Interviewer: The target is large ribosomal subunit protein eL31 from Tetrahymena thermophila: MVKQEEKSIDTTVNLHKQCHKISFKKKAPRAIREIVAIAKKTMGTDDVRIDTELNKFIWSNGIRNIPRRVRVRLCKRKNEEEGAQSQFYTLVQHLQVDSYHGLLTEKTKAE

The starting antibody Fv, with heavy (HC) and light (LC) chains each numbered sequentially, is: VH: QVQLQETGGGLVQPGASMKLSCKASGFTYTSYFIYWVRQRPGQGLEWVAWINMGNGATDYNDKVKGRATITRDTSSNTAYLQMSSLTSEDTAVYYCARARMGLEYWGQGTTVTVSS VL: DIVLTQTPLTLPVSPGQRATISCRASQSLDIPSQSWLQWYQQKPGQPPKLLVYWATRLASGVPARFSGSGSGTDFTLTIHPVEPEDFATYFCQQDYSNPWTFGGGTKLEIK

The two are predicted to dock like this:
Amino acid sequence: MVKQEEKSIDTTVNLHKQCHKISFKKKAPRAIREIVAIAKKTMGTDDVRIDTELNKFIWSNGIRNIPRRVRVRLCKRKNEEEGAQSQFYTLVQHLQVDSYHGLLTEKTKAE
Amino acid sequence: QVQLQETGGGLVQPGASMKLSCKASGFTYTSYFIYWVRQRPGQGLEWVAWINMGNGATDYNDKVKGRATITRDTSSNTAYLQMSSLTSEDTAVYYCARARMGLEYWGQGTTVTVSS
Amino acid sequence: DIVLTQTPLTLPVSPGQRATISCRASQSLDIPSQSWLQWYQQKPGQPPKLLVYWATRLASGVPARFSGSGSGTDFTLTIHPVEPEDFATYFCQQDYSNPWTFGGGTKLEIK
Repeated sequence: MVKQEEKSIDTTVNLHKQCHKISFKKKAPRAIREIVAIAKKTMGTDDVRIDTELNKFIWSNGIRNIPRRVRVRLCKRKNEEEGAQSQFYTLVQHLQVDSYHGLLTEKTKAE
Repeated sequence: QVQLQETGGGLVQPGASMKLSCKASGFTYTSYFIYWVRQRPGQGLEWVAWINMGNGATDYNDKVKGRATITRDTSSNTAYLQMSSLTSEDTAVYYCARARMGLEYWGQGTTVTVSS
Repeated sequence: DIVLTQTPLTLPVSPGQRATISCRASQSLDIPSQSWLQWYQQKPGQPPKLLVYWATRLASGVPARFSGSGSGTDFTLTIHPVEPEDFATYFCQQDYSNPWTFGGGTKLEIK
């Protein structure tokens, strides 16, 4: 029997590559949508939730000046709400790093 | 658990400066931003400024831009809000806050009164 | 800036009744997975207390008599049944974009 379980993965999203063709007026909202899409694909959940600080980081230089890269923690967790449509959700958290150089996608312990 | 404590409020004269502190304790550092929010007497809430404690980036409400500076001491987990050229419009309770899902953590506030 | 308009400004209600507070945003607060709208309770001399985050999710320790609903531009906080400790001022807040903004507040008063 295949068991889905809680897990966490740290990964770097290349927003420059994902968003370079997007109108300046739409870059920050689009960056968030791209992060959601990556989390769905990586963690296999339809329910993706964006941490407030991650959204603040993406917006921190205005709608038009998104960061080129962002390090995130993808936290897959059991959805314990009654009537929940999905058994699991993924919370996406911001990880502040000094450099993105050499950082690989890594399994990690969720907070 | 995360706890926040503001200090540095008091009575100040118009044109003077103030420096408020926000000390955070009891957290495990998945949260980097400290937010300053103020509330004038009998009025609603207004954000003032924020700092990213991880990289030092800051931003300010236009009403305080040019008069406000946030600094940090990462070793003590303390953020400082310094404002100059104070007027009666700056009279408020000043809160610091942190977020994870919304502004979940608030300090008790420190009151700044700018006498006319 | 995103303007949040709360109605009513003052809501008289008796304990045991239902209270309904509205927040209307000047633009949509949605991403595919969540709405960027919070509700806070504030009693005199106290900081705001988070009740609802992302439009519909109850914060930890908040009684089930509180609920949030809505999406897009229209959001509602419902209290049912109203208890004596619920008489306070309620604020909505958006963290969709910078700057963060708050609604003007709704004072829930004993009828």

Designer: None of these binders has been made or tested, so every structure and outcome is a prediction.

Interviewer: The first variant combines HC p.Tyr29Phe, HC p.Phe33Tyr and LC p.Ile31Val. HC Tyr29 has no steady contact, HC Phe33 touches target Glu53, Lys56 and Phe57, and LC Ile31 touches target Ile32 and Ile50. Is binding gained or reduced?

Designer: Reduced, in the prediction. The contacts with target Phe57 and Ile50 disappear, and neighbouring HC residues lose hydrogen bonds to target Glu53, any of which could contribute.

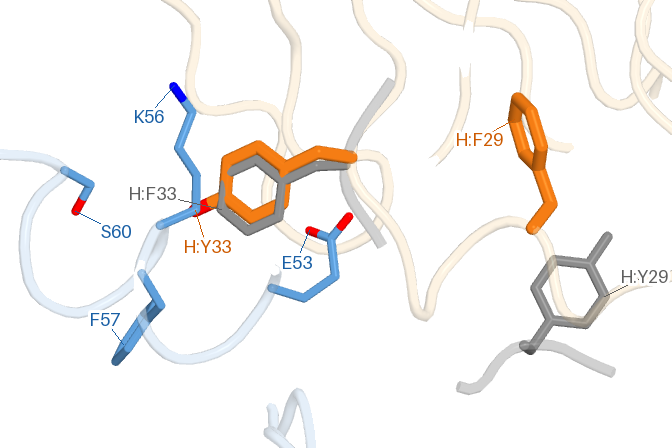
HC p.Phe33Tyr and p.Tyr29Phe, with old side chains gray, new ones orange, and target Glu53, Lys56 and Phe57 blue. Here and below, any dashes link polar atoms that lie close in one sampled model; the discussion ignores those that don't recur across predictions.

Interviewer: HC p.Ser31Lys and p.Asn52Leu replace hydrogen-bond partners of target Glu53 and Gln96, alongside LC p.Ile31Trp. Tighter, looser or the same?

Designer: Far looser, as modelled. HC Leu52 reaches target Phe57 and LC Trp31 trades target Ile50 for Pro29, but both hydrogen bonds go. The new packing probably cannot replace them.

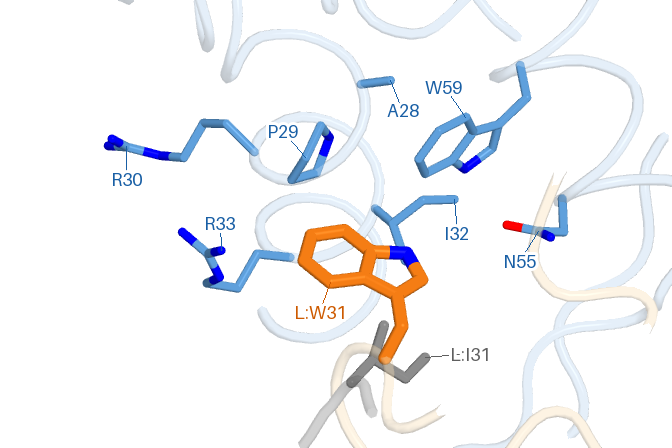
LC p.Ile31Trp with target Pro29, Ile32 and Arg33.

Interviewer: Take HC p.Asn52His, HC p.Arg100Glu and LC p.Arg57Tyr. HC Arg100's backbone bonds to target Thr52, and LC Arg57 forms a salt bridge with target Glu81. Would this mature affinity?

Designer: No, predicted affinity erodes sharply. Like-charge pairings with target Arg77 and Arg49 are removed, but so are the salt bridge and hydrogen bonds to target Gln96, which may matter more.

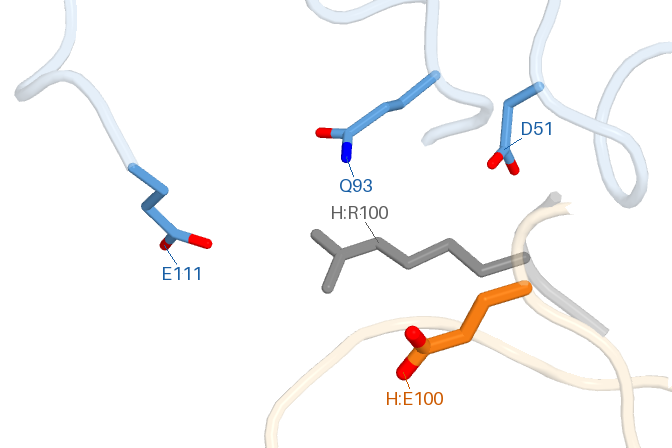
HC p.Arg100Glu with target Asp51, Gln93 and Glu111.

Interviewer: HC Tyr35 rests against target Lys56, and HC Gly102 bonds to target Thr52. Which binds more tightly, the running best or a variant with HC p.Tyr35Glu, HC p.Gly102Ser and LC p.Arg57Trp?

Designer: The running best, by a wide predicted margin. The variant cannot be placed reliably on the target, so contacts offer no explanation.

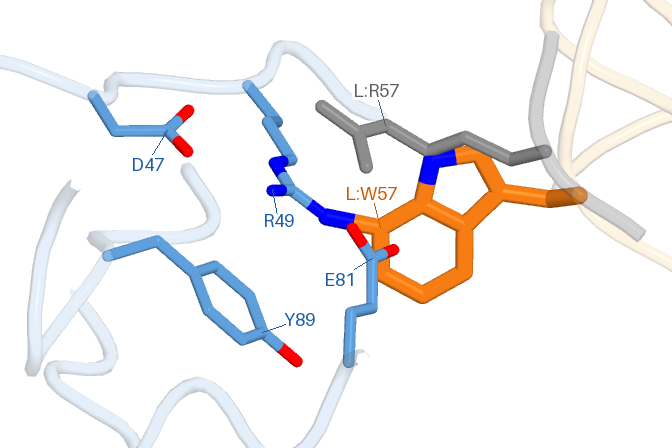
LC p.Arg57Trp with target Asp47, Arg49 and Glu81.

Interviewer: HC p.Phe33Tyr and LC p.Ile31Val return with LC p.Pro32Ala, whose proline only grazes target Arg33. Is binding gained or reduced?

Designer: Gained, in the prediction, and all three enter the running best. HC Tyr33 holds target Glu53 and Lys56, LC Val31 meets target Pro29 and Ile32, and LC Ala32 reaches target Val36. Removing proline may let the loop settle against that hydrophobic patch, though unlike the first variant this one also keeps HC Tyr29.

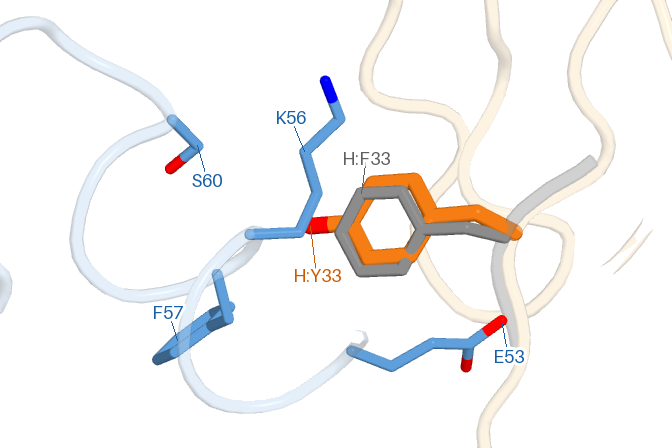
HC p.Phe33Tyr with target Glu53, Lys56 and Phe57.

Interviewer: Next come HC p.Ser31Gly, HC p.Gly102Asn and LC p.Tyr96Asp. LC Tyr96 lies against target Trp59 and bonds through its backbone to target Asn55 and Trp59. Your verdict?

Designer: Far looser, as computed, with no dependable pose. Losing the ring or crowding the glycine's position could be responsible.

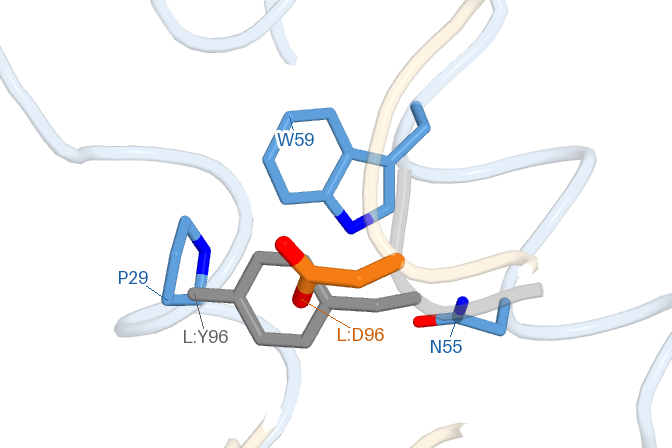
LC p.Tyr96Asp, laid onto the earlier design's pose, with target Pro29, Asn55 and Trp59.

Interviewer: LC Trp54 covers target Arg49 and Ile50. Would LC p.Trp54Phe, with LC p.Val31Pro and HC p.Arg100Leu, mature affinity?

Designer: No, expected affinity falls steeply. HC Leu100 keeps a backbone bond to target Thr52, but LC Phe54 misses target Ile50 and LC Pro31 has no steady contact. Lost hydrophobic packing is a likely cause.

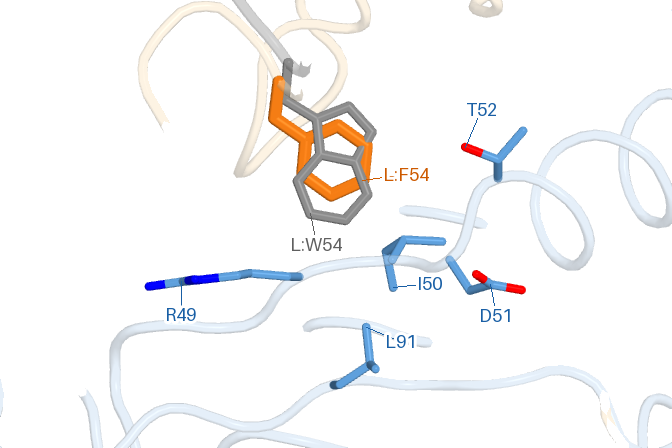
LC p.Trp54Phe with target Arg49 and Ile50.

Interviewer: Consider HC p.Ala57Lys, LC p.Ser97Gly and LC p.Asn98Asp. The alanine has no steady contact, the serine touches target Trp59, and the asparagine hydrogen-bonds to target Lys56 and Trp59. Does the variant or the running best bind more tightly?

Designer: The variant is predicted to, and all three substitutions carry forward. HC Lys57 reaches target Ser60 and hydrogen-bonds to target Asn61, while LC Asp98 forms a salt bridge with target Lys56. LC Gly97 makes little contact. Longer reach and complementary charge plausibly help, though neither is isolated.

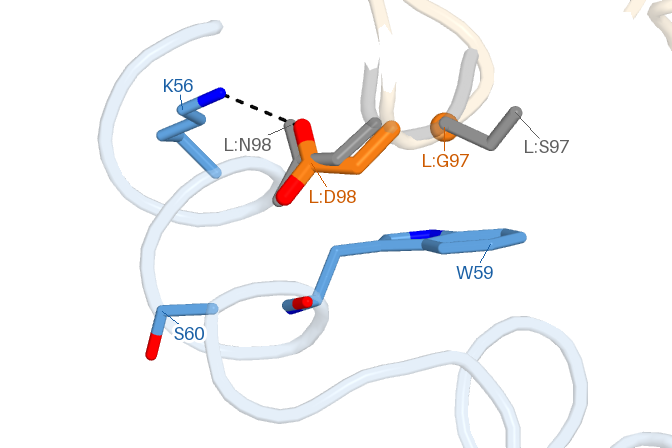
LC p.Asn98Asp and p.Ser97Gly with target Lys56, Trp59 and Ser60.

Interviewer: LC p.Trp54Thr and p.Arg57Tyr replace residues touching target Arg49, while LC p.Gly97Ser restores the serine. Is binding gained or reduced?

Designer: Reduced, as modelled. LC Ser97 regains target Trp59, but LC Thr54 loses contact and LC Tyr57 touches target Glu81 without a salt bridge. The large ring, the charge or both are probably missed.

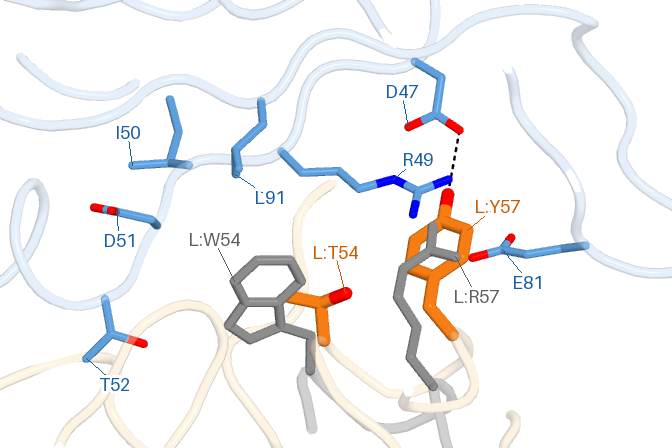
LC p.Arg57Tyr and p.Trp54Thr with target Arg49, Ile50 and Glu81.

Interviewer: LC Asp95 hydrogen-bonds to target Thr52 and Asn55. With LC p.Asp95Asn, LC p.Gly97Glu and HC p.Tyr33Glu, is binding tighter, looser or the same?

Designer: Far looser, in the prediction. No trustworthy pose emerges, so the cause stays open.

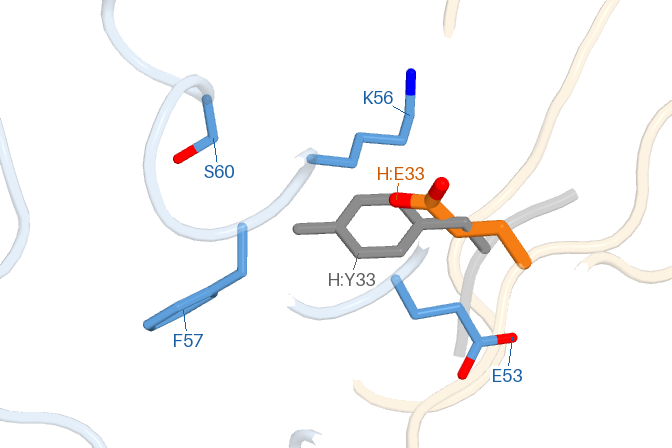
HC p.Tyr33Glu with target Glu53, Lys56 and Phe57.

Interviewer: HC Asn55 only brushes target Gln96. Would HC p.Asn55Ser, with LC p.Val31Ile and p.Tyr96Phe, count as affinity-maturing?

Designer: No, computed affinity erodes. All three new residues keep their predecessors' contacts, which leaves the decline unexplained.

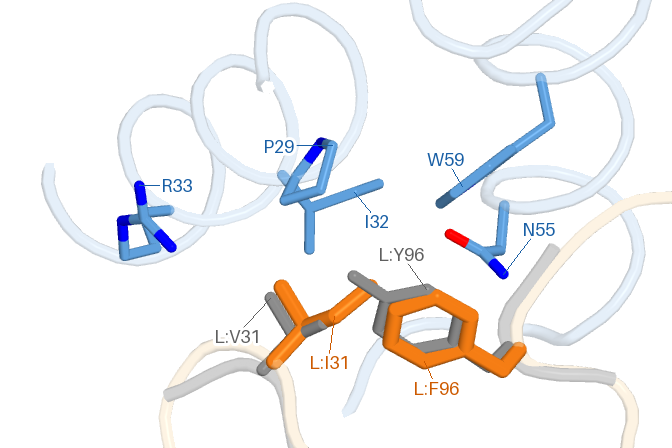
LC p.Val31Ile and p.Tyr96Phe with target Pro29, Ile32, Asn55 and Trp59.

Interviewer: HC Tyr32 lies along target Leu95 and Gln96, bonding to the latter's backbone. How does a variant with HC p.Tyr32Leu, HC p.Arg100Tyr and LC p.Gly97Trp compare with the running best?

Designer: The running best is predicted to bind more tightly. HC Tyr100 bonds to target Arg77 and LC Trp97 meets target Trp59, but HC Leu32 loses target Leu95 and that backbone bond. Leucine lacks tyrosine's reach and hydroxyl, which may contribute.

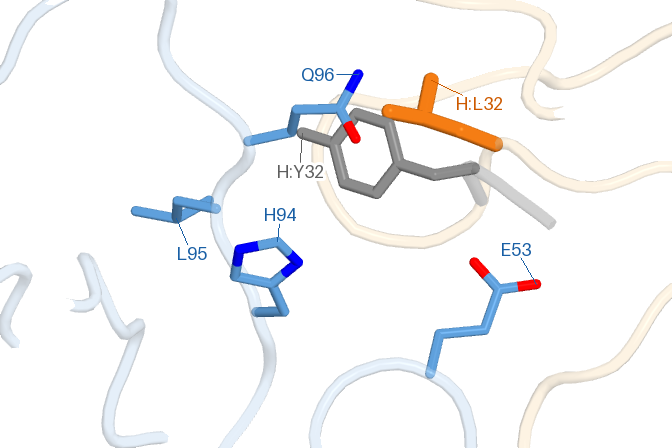
HC p.Tyr32Leu with target Glu53, Leu95 and Gln96.

Interviewer: LC Ser35 has no steady contact, while LC Trp36 touches target Ile50 and Asn55. Is binding gained or reduced with LC p.Ser35Asn, LC p.Trp36Phe and HC p.Tyr33Phe?

Designer: Neither; predicted binding is about unchanged, so the running best stays. LC Phe36 loses target Ile50 and some HC hydrogen bonds go, but HC Phe33 regains target Phe57 and HC Arg98 forms a salt bridge with target Glu53. These may cancel out.

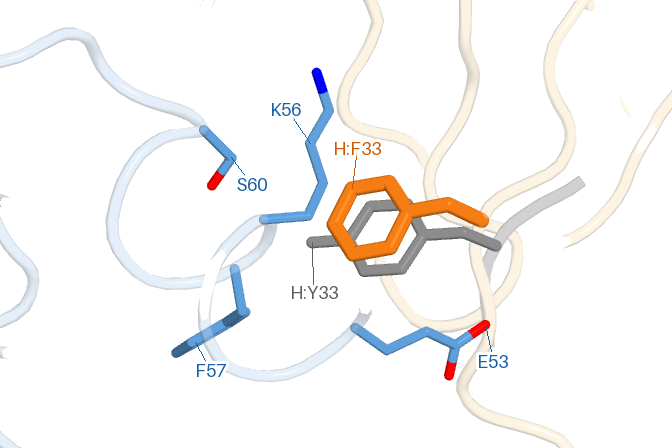
HC p.Tyr33Phe with target Glu53, Lys56 and Phe57.

Interviewer: HC p.Tyr32His and p.Asn52Gln replace partners of target Gln96, and LC p.Gln34Gly removes a side chain bonded to target Ile50's backbone. Your verdict?

Designer: Far looser, as modelled. HC His32 hardly reaches the target, HC Gln52 touches target Gln96 without bonding, and LC Gly34 loses contact. These hydrogen bonds probably need a particular side-chain length as well as polarity.

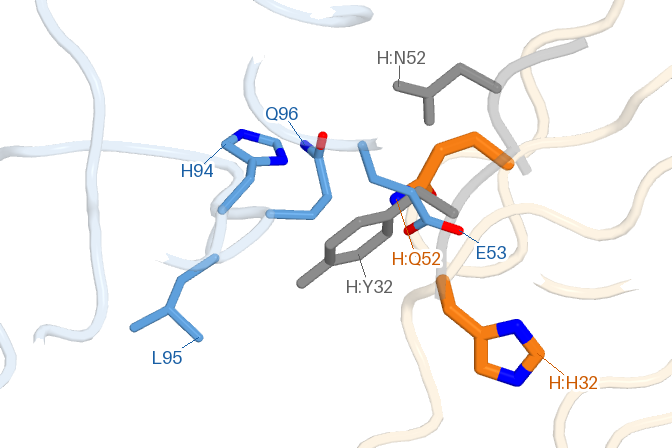
HC p.Tyr32His and p.Asn52Gln with target Glu53, Leu95 and Gln96.

Interviewer: HC p.Tyr33Leu, LC p.Val31Gly and LC p.Arg57Tyr change residues contacting target Lys56, Ile32 and Glu81, respectively. Would they mature affinity?

Designer: No, predicted affinity drops greatly. The pose is uncertain, so lost packing and charge pairing are only possible explanations.

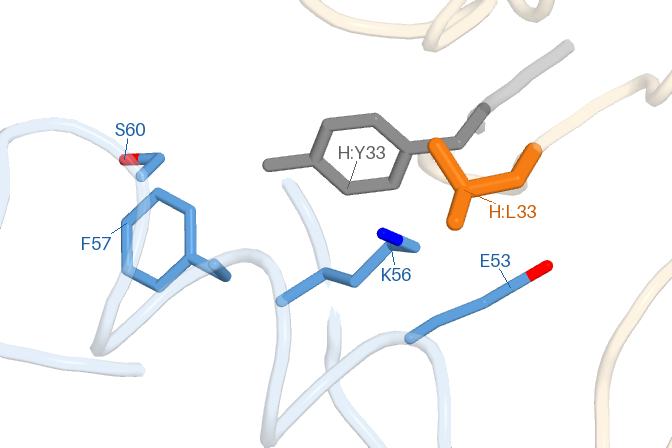
HC p.Tyr33Leu with target Glu53, Lys56 and Phe57.

Interviewer: LC p.Trp36Asp, p.Arg57Lys and p.Gly97Asp alter neighbours of target Ile50, Glu81 and Trp59, respectively. Which binds more tightly, this variant or the running best?

Designer: The running best, by a large computed margin. The variant has no reliable pose, though a charge beside hydrophobic target Ile50 could be costly.

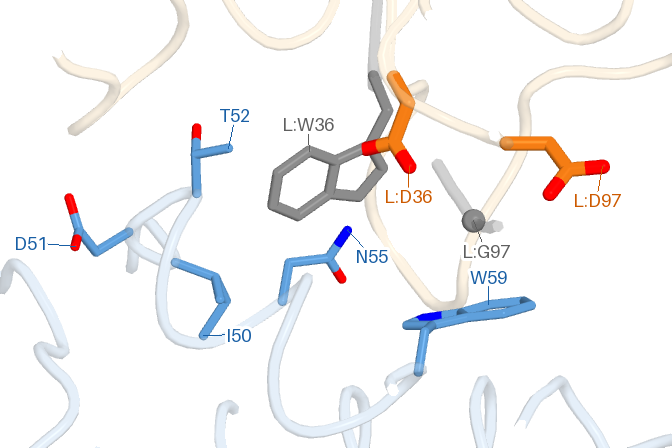
LC p.Trp36Asp and p.Gly97Asp with target Ile50, Asn55 and Trp59.

Interviewer: HC Gly54 skims target Gln96, and HC Lys57 holds target Ser60 and Asn61. Is binding gained or reduced with HC p.Tyr33Asp, p.Gly54Arg and p.Lys57Val?

Designer: Neither; it is predicted to be about the same, and the running best stays. HC Asp33 sits near like-charged target Glu53 and HC Val57 loses contact. New contacts may compensate: HC Arg54 and Asn55 engage target Gln96, and HC Asp59 forms a salt bridge with target Lys56.

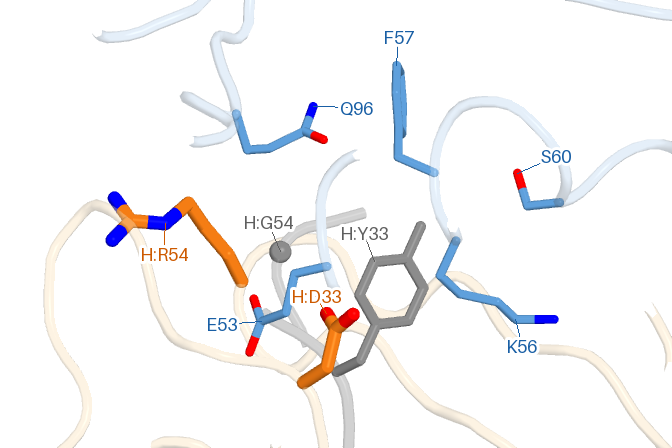
HC p.Tyr33Asp and p.Gly54Arg with target Glu53, Lys56 and Gln96.

Interviewer: Which design is best overall?

Designer: The one carrying HC p.Phe33Tyr and p.Ala57Lys with LC p.Ile31Val, p.Pro32Ala, p.Ser97Gly and p.Asn98Asp. It has a confidently modelled interface and is predicted to bind far better than the start: VH: QVQLQETGGGLVQPGASMKLSCKASGFTYTSYYIYWVRQRPGQGLEWVAWINMGNGKTDYNDKVKGRATITRDTSSNTAYLQMSSLTSEDTAVYYCARARMGLEYWGQGTTVTVSS VL: DIVLTQTPLTLPVSPGQRATISCRASQSLDVASQSWLQWYQQKPGQPPKLLVYWATRLASGVPARFSGSGSGTDFTLTIHPVEPEDFATYFCQQDYGDPWTFGGGTKLEIK

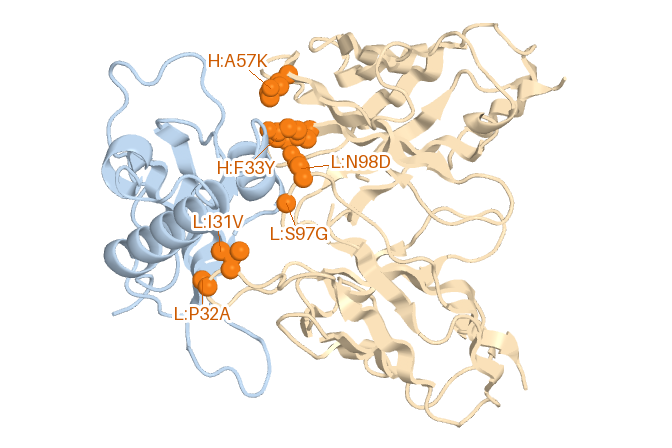
The final complex, with the target pale blue, the binder pale orange and side chains that differ from the start as orange spheres.

Interviewer: What does this target want from a binder?

Designer: The predictions favor hydrogen bonds to target Thr52 from LC Asp95 and the backbones of HC Arg100 and Gly102. Beside them, LC Gln34 and aromatic rings at LC 36 and 54 cover the region around target Ile50, while HC Tyr32 and Asn52 have the reach to bond target Gln96. HC 33 appears more flexible, with tyrosine, phenylalanine and aspartate all occurring in comparable designs.

They also favor small hydrophobic residues at LC 31 and 32, an acid at LC 98 for target Lys56, arginine at LC 57 for target Glu81, lysine at HC 57 for target Asn61, and tyrosine at LC 96 against target Trp59.

Because substitutions come in groups, individual preferences remain inferences. The predictions lean against replacing HC Tyr32, HC Asn52 or LC Arg57, shrinking LC Trp54, or enlarging HC Gly102 or LC Gly97.